Editing a minibinder against ComA operon protein 2

Our target is ComA operon protein 2, from Gracilibacillus.

Target sequence: MSDHTLMDALQMTVKQQTKELIIVEMPISGSVKQPMGYLHGGGATVALAETAASIGGLQHVDPIFQNIVGIEINCNHLQAKKDGTITAQATPIHIGKKTMVWNINIVDENNQLIAISRCTLGIVDKKKH

Starting binder: MSFKEFLKLLAKFQAKDFKKLFKLFGGDGDDDDDDFDLKLVDVDVDVDEDNRTVTIKYFYEES

Predicted complex (target, then binder):
Amino acid sequence: MSDHTLMDALQMTVKQQTKELIIVEMPISGSVKQPMGYLHGGGATVALAETAASIGGLQHVDPIFQNIVGIEINCNHLQAKKDGTITAQATPIHIGKKTMVWNINIVDENNQLIAISRCTLGIVDKKKH
Amino acid sequence: MSFKEFLKLLAKFQAKDFKKLFKLFGGDGDDDDDDFDLKLVDVDVDVDEDNRTVTIKYFYEES
């Protein structure tokens, strides 16, 4: 089975993983062309935000009995980033029985806010053993 | 391809990626890939260029 993930493809690194805070970094290279013309900064930002929220959501479920799925993500892009590193900082807003809501701030290497995001996750039961 | 179409492809890829993330970050990696009764059937992408916002919604059916 191939273990290729979006995290591997975009070189994301988890820097912190707790129930209350997820930190994930990824590089941005403005000089690397992608098959579709470029990996758009907005697309990379959304992918990073959703990955951080998903990892956070997994900290709040029982892996024997539960999984998560994405329901919705919204992202406001505040500044363009051409090169360097962006870092997602995900914190929980709501941990419910059926859904979770996460806030994600995305900053650059100078701690300047690049984007903000809110992600809603669904909590689904696994099949019984 | 357009930015919206790109985001739709990325979202579909990321939705499948949740199972792999669960194995890596969920703390118990013994379960099979097909533990859900849900199938992703659509992804809706809304790009508002004037307000610099993107919204992605995921839609599922029981499988």

The structures and binding effects we discuss may be plausible, but they are all computed rather than measured.

We begin with L21M, in the binder's first helix, where leucine rests against the target's Met7. After this edit, the predicted affinity is about the same, so the starting design remains the running best. The methionine reaches the target's Ile55 instead, apparently trading one hydrophobic contact for another.

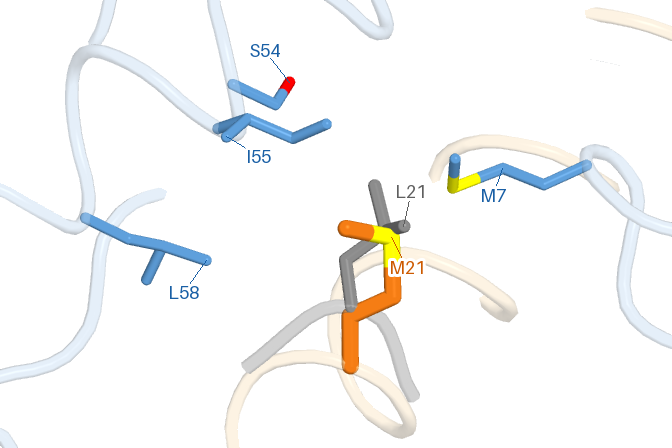
L21M near the target's Met7 and Ile55, with the old side chain gray, the new one orange and target residues blue. Only one of the repeated predictions is pictured each time, with dashes for its possible hydrogen bonds; the discussion ignores those that don't recur across predictions.

Next come three loop edits, F36I+T53N+V54P. Phe36 touches the target's Asn67, Thr53 touches its Asn76, and Val54 pairs backbone to backbone with its Cys75. With these introduced, the modelled affinity rises, and this becomes the running best. Ile36 meets the target's Val124, Asn53 hydrogen-bonds to Asn76, and Pro54 keeps the pairing while nestling against Cys75 and the target's His77. Proline may also steady the loop, but we cannot credit any one edit.

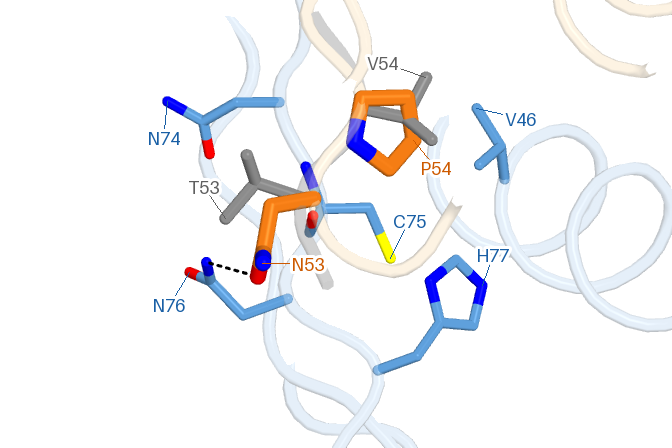
V54P and T53N beside the target's Cys75, Asn76 and His77.

In L7N+D35P, the helical Leu7 only grazes the target's Gly43, while Asp35, in a loop, makes a backbone hydrogen bond with the target's Lys127. The binder bearing these edits is predicted to stick less well than the running best. Asn7 remains peripheral and Pro35 keeps the bond, but the binder's Arg52 loses bonds to the backbone of the target's His77 and Leu78. Asparagine's poor fit in helices, or the lost negative charge near lysine, could be responsible.

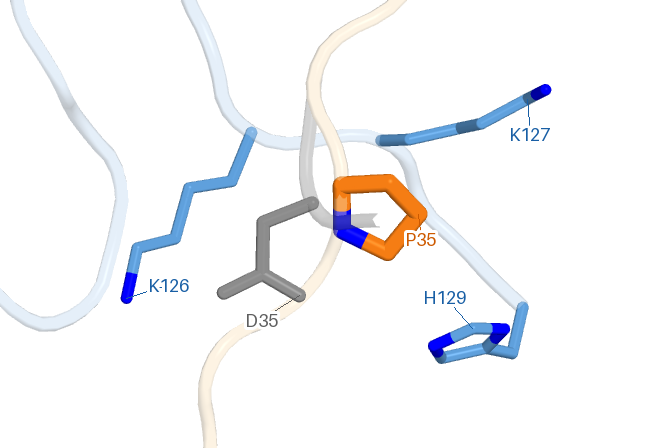
D35P beside the target's Lys126, Lys127 and His129.

Now take D17M. This helical aspartate lies against the target's Thr5 and hydrogen-bonds to the backbone of its Leu6. The result is a looser binder in the model, and we drop it. Methionine still touches Thr5, but the bond is gone. A carboxylate is well suited to an exposed backbone NH near the start of a helix, which probably explains the loss.

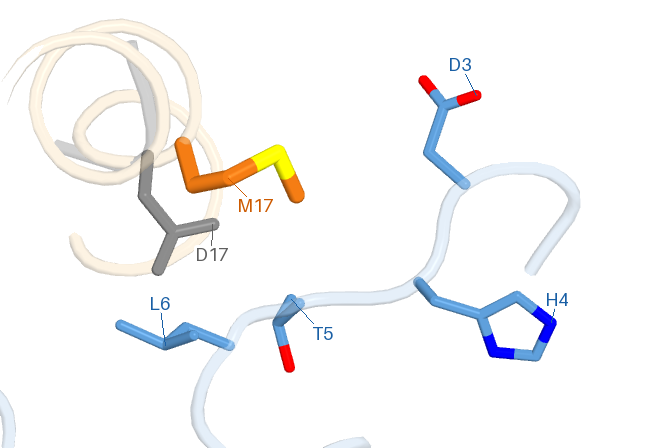
D17M beside the target's His4, Thr5 and Leu6.

Further along the helix, F22L replaces a ring that contacts the target's Pro63, Asn67 and Lys126. Against the running best, it likely ties on predicted binding, so Phe22 stays. Leucine holds on to Pro63 and Asn67 and exchanges Lys126 for the target's Leu58. A sizeable hydrophobic group seems sufficient here, aromatic or not.

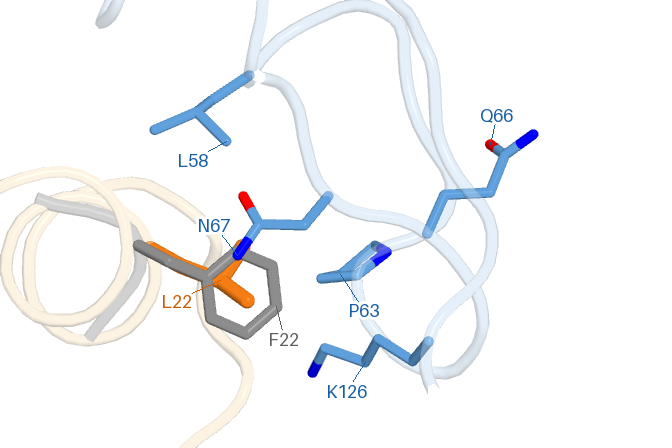
F22L among the target's Leu58, Pro63, Asn67 and Lys126.

D31F+L38Q changes a loop aspartate with no lasting target contact and a first-strand leucine that sits on the target's Val124. In simulations of the complex, this variant is predicted to bind less favorably than the running best. Phe31 gains almost nothing, Gln38 lies against the target's Val69 and Val124, and the binder's Ile36 leaves Val124. A polar amide may be a poor partner for two valines, though the phenylalanine could contribute.

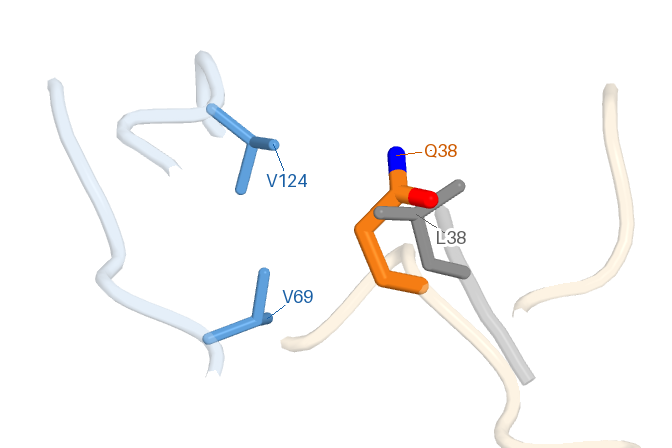
L38Q beside the target's Val69 and Val124.

Consider I36V+Y58H. Ile36 touches the target's Val124. Tyr58, in the binder's second strand, hydrogen-bonds to the target's Glu50, covers its Gly70 and pairs with the backbone of its Ile71. After these edits, the predicted affinity is far lower. The model cannot place the binder reliably, so we have no new contacts to read. Histidine may be too short to do tyrosine's jobs, but the valine is not tested separately.

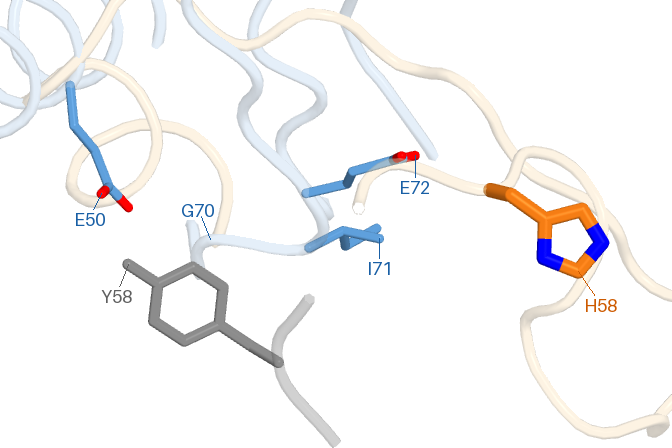
Y58H near the target's Glu50, Gly70 and Ile71, with the variant laid onto the earlier design's pose.

In I36D+D37E+Y60H, the old residues are Ile36 on the target's Val124, Asp37 against its Lys127, and Tyr60, which covers its Val69 and Gly70 and bonds to the Gly70 backbone. With these edits introduced, the computed affinity falls sharply. Asp36 abandons Val124, Glu37 touches Lys127 and the neighboring Lys126, and His60 keeps the bond but covers only Val69. Backbone bonds from the binder's Asp35 and Arg52 also disappear. Putting a charge in place of a hydrophobic contact is one plausible cause.

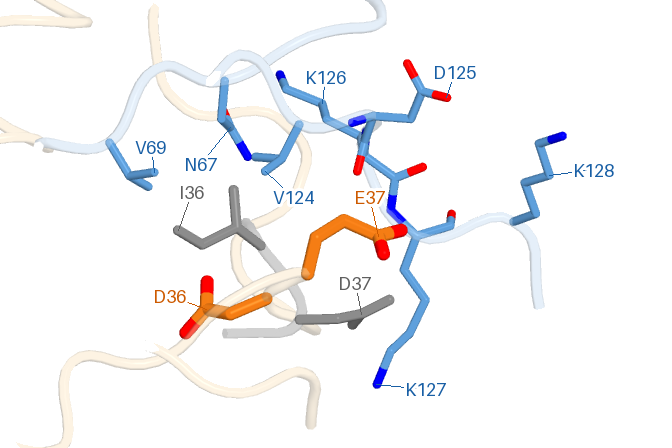
I36D and D37E near the target's Val124, Lys126 and Lys127.

K20E reverses a charge on the helix, where lysine leans on the target's Thr5. The binder bearing it is expected to stick about as well as the running best, which we keep. Glutamate touches Thr5 and the target's His4, suggesting that the sign of the charge matters little here.

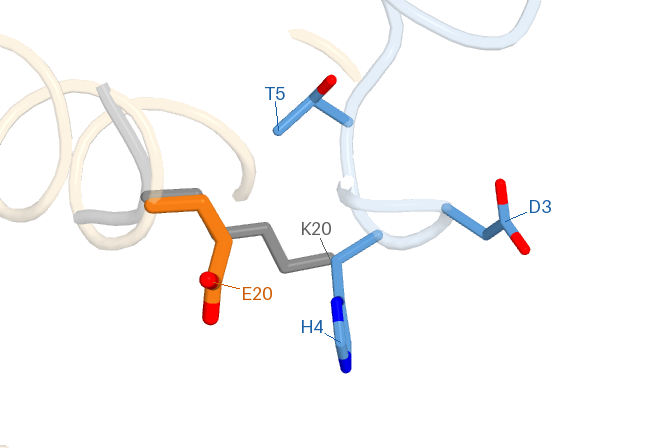
K20E beside the target's His4 and Thr5.

With I56V, we shorten a second-strand residue that both pairs with the target's Ile73 and contacts its side chain. The result is predicted to be about as tight a binder as the running best, and Ile56 stays. Valine preserves both interactions, presumably because it is also beta-branched and comfortable in a strand.

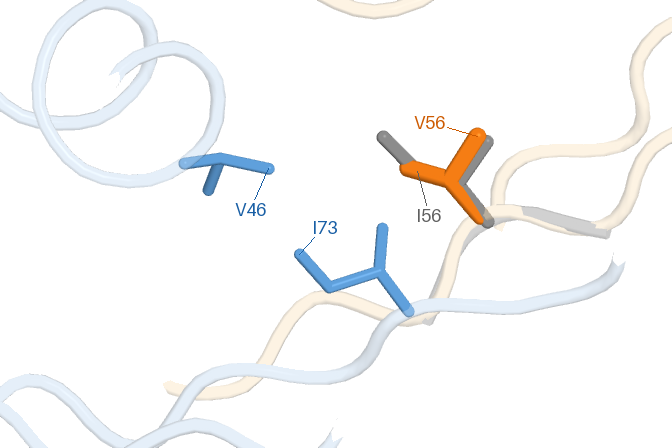
I56V near the target's Val46 and Ile73.

Next is D35E+T55F. Asp35 has its backbone bond with the target's Lys127, and Thr55, in the second strand, lies against the target's Glu72 and Asn74. Against the running best, this pair likely loses on predicted binding, and by a wide margin. No trustworthy pose emerges. A bulky ring between polar neighbors might disrupt strand pairing, but that is a guess, and the glutamate may share the blame.

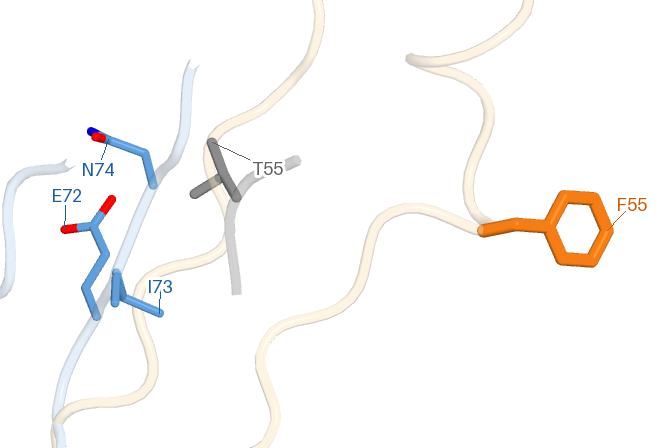
T55F near the target's Glu72 and Asn74, with the variant laid onto the earlier design's pose.

F3L+Q14H+P54A alters two helix positions and a loop. Phe3 lies on the target's His40 and Gly42. Gln14 touches its Leu6, Ala47 and Glu50 and hydrogen-bonds to its Thr51 and the Ala47 backbone, while Pro54 sits against its Cys75 and His77. In simulations, this variant is expected to bind less favorably than the running best. Leu3 retains only His40, His14 only Glu50, and Ala54 only the backbone pairing with Cys75. All three give something up, so the cost may be shared.

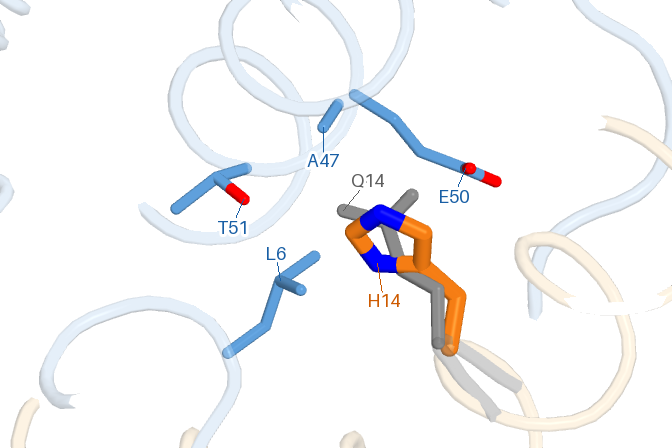
Q14H among the target's Leu6, Ala47, Glu50 and Thr51.

D34G removes the side chain from a loop residue that has no consistent contact with the target. After this edit, the predicted affinity is higher, and we have a new running best. The Gly34 backbone hydrogen-bonds to the target's Asn67, and the binder's Asp35 gains a salt bridge with the target's Lys127. Glycine's flexibility probably lets the loop settle into a shape that aspartate disfavors.

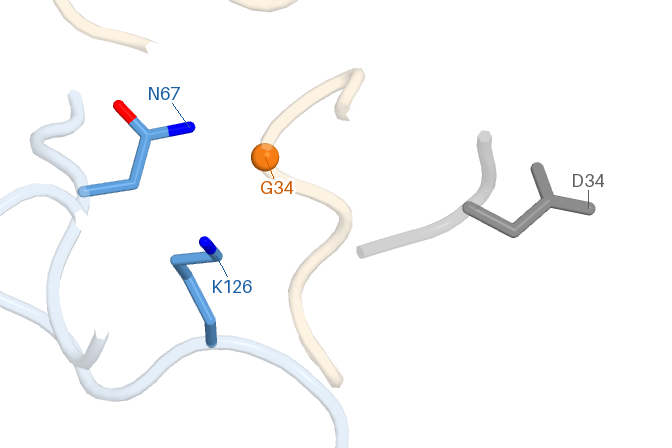
D34G near the target's Asn67 and Lys126, with the old binder laid onto the new pose.

In F22T+D35Y, Phe22 starts out against the target's Leu58, Pro63, Asn67 and Lys126, and Asp35 holds that new salt bridge. With these edits introduced, the modelled affinity falls. Thr22 hydrogen-bonds to Asn67 but otherwise touches only Leu58. Tyr35 keeps its backbone bond and lies along the target's Lys127, Lys128 and His129, without the salt bridge. The binder's Asp32 also loses a bridge to Lys126, and Gly34 its bond to Asn67. The new contacts apparently fail to repay the lost charge pairing and hydrophobic cover.

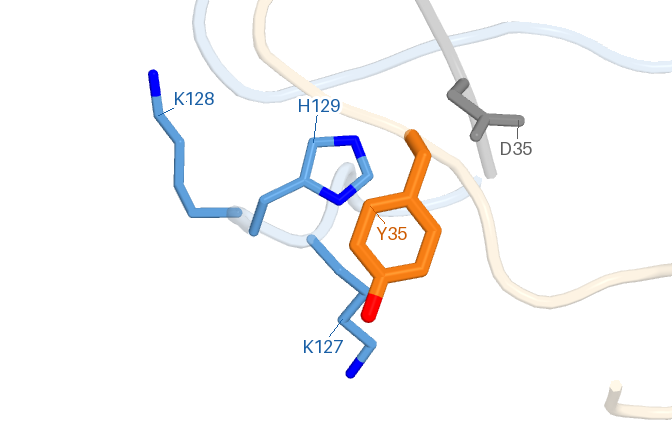
D35Y beside the target's Lys127, Lys128 and His129.

P54D changes only the proline that rests on the target's Cys75 and His77. The binder bearing it is predicted to stick less well than the running best. Aspartate keeps the backbone pairing and hydrogen-bonds to His77, but the packing is lost, as it was with alanine, and the binder's Arg52 gives up a bond to His77. This suggests that proline's snug, rigid ring is worth more than the new polar contact.

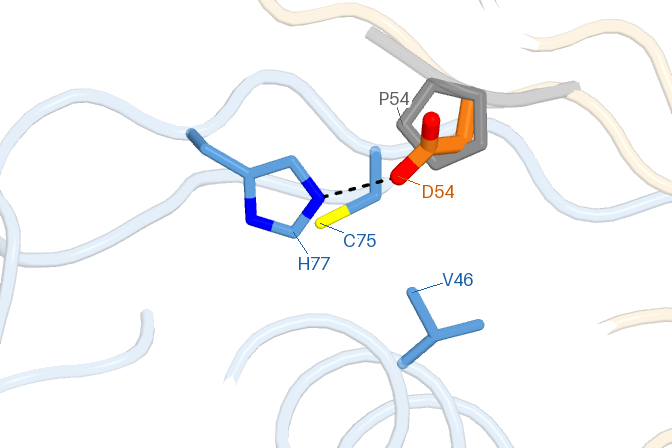
P54D near the target's Val46, Cys75 and His77.

Now we evaluate F18Q+D28A. The helical Phe18 contacts the target's Ile68 and Val69, while Asp28, in the following loop, just brushes its Pro63 and Ile64. The result is a tighter binder in the model, and it becomes the running best. Gln18 only skims the target's Ser54, Leu58, Asn67 and Ile68, and Ala28 hardly reaches Pro63. The contacts do not explain this gain, and neither edit is tested alone.

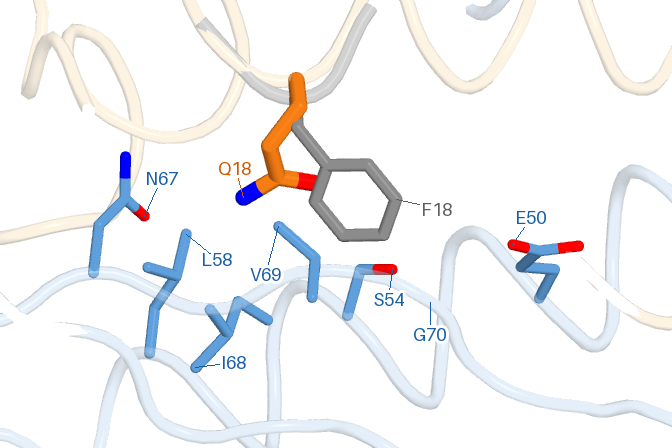
F18Q near the target's Ser54, Leu58, Asn67, Ile68 and Val69.

F6M+Y60W replaces two aromatics: the helical Phe6, on the target's Leu39, His40 and Gly43, and Tyr60, on its Val69 and Gly70. Against the running best, the pair likely ties on predicted binding and is not carried forward. Met6 keeps only Leu39, while Trp60 touches Val69 and still bonds to the Gly70 backbone. Both sites seem to accept another large, mostly nonpolar side chain.

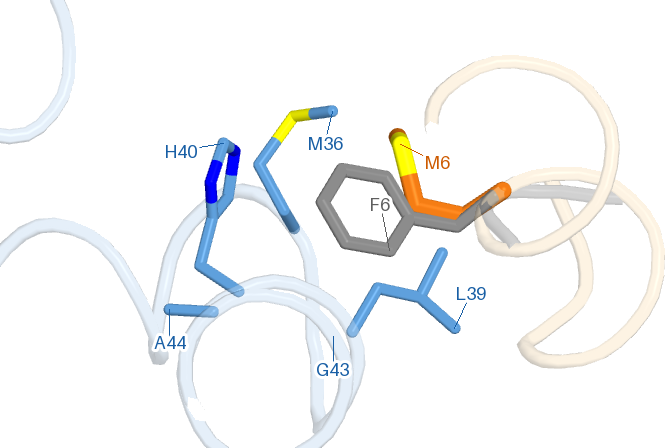
F6M near the target's Met36, Leu39, His40 and Gly43.

F25E+G26P sits at the end of the helix. Phe25 lies among the target's Met7, Val14, Gln17 and Ile55, with a backbone bond to its Gln59, while Gly26 has only glancing contact with its Leu58 and Pro63. In simulations, this variant is predicted to bind far less favorably than the running best. Glu25 leaves that pocket for Pro63, Pro26 makes no stable contact, and the binder's Phe22 loses some of its own packing. Emptying a largely hydrophobic pocket is a likely cause, though proline may also distort the end of the helix.

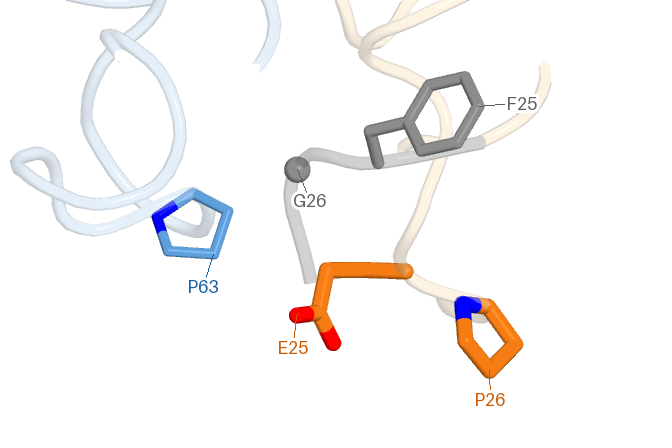
F25E and G26P near the target's Pro63, with the old binder laid onto the new pose.

We turn to F6M by itself, again replacing the ring on the target's Leu39, His40 and Gly43. After this edit, the predicted affinity is about the same, and Phe6 stays. Methionine reaches Leu39 and His40, which appears to be enough.

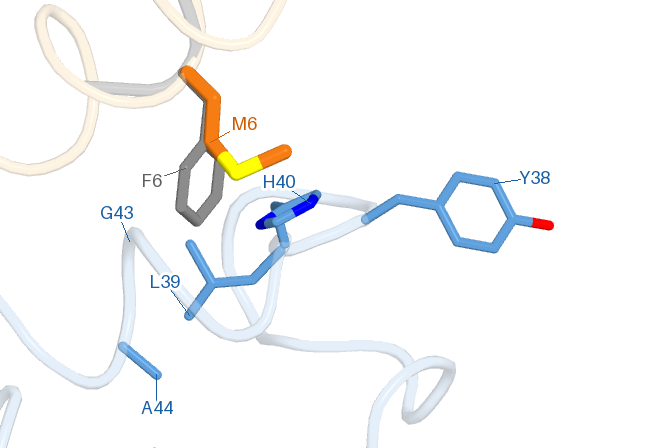
F6M beside the target's Leu39, His40 and Gly43.

The best design overall therefore carries F18Q+D28A+D34G+F36I+T53N+V54P. Its modelled interface is confident, and it is predicted to bind far better than the starting design.

Final binder: MSFKEFLKLLAKFQAKDQKKLFKLFGGAGDDDDGDIDLKLVDVDVDVDEDNRNPTIKYFYEES

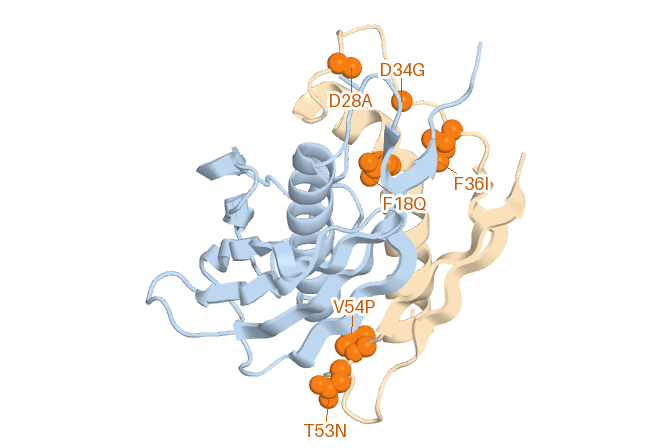
The final complex, with the target pale blue, the binder pale orange and side chains that differ from the start as orange spheres.

So what does this target want? Along the binder's helix, the predictions favor Asp17 for its bond to the backbone of the target's Leu6 and, judging from combined edits, Gln14 for its hydrogen bonds and Phe25 for its pocket. Binder positions 6, 21 and 22 tolerate other sizeable hydrophobic residues, and position 20 takes either charge.

Along the target's strand from Gly70 to Cys75, the predictions favor backbone pairing, with the binder offering proline at 54 and a branched hydrophobic residue at 56. Its Thr55 and Tyr58 look worth keeping, although neither is changed alone. In the binder's long loop, they favor glycine at 34, aspartate at 35 facing the target's Lys127, and hydrophobic residues at 36 and the nearby 38 facing its Val124.

They argue against giving up the binder's Asp17 bond or Pro54 packing and, less certainly, against polar or charged groups at its positions 25, 36 and 38, a bulky ring at 55, or a shorter side chain at 58.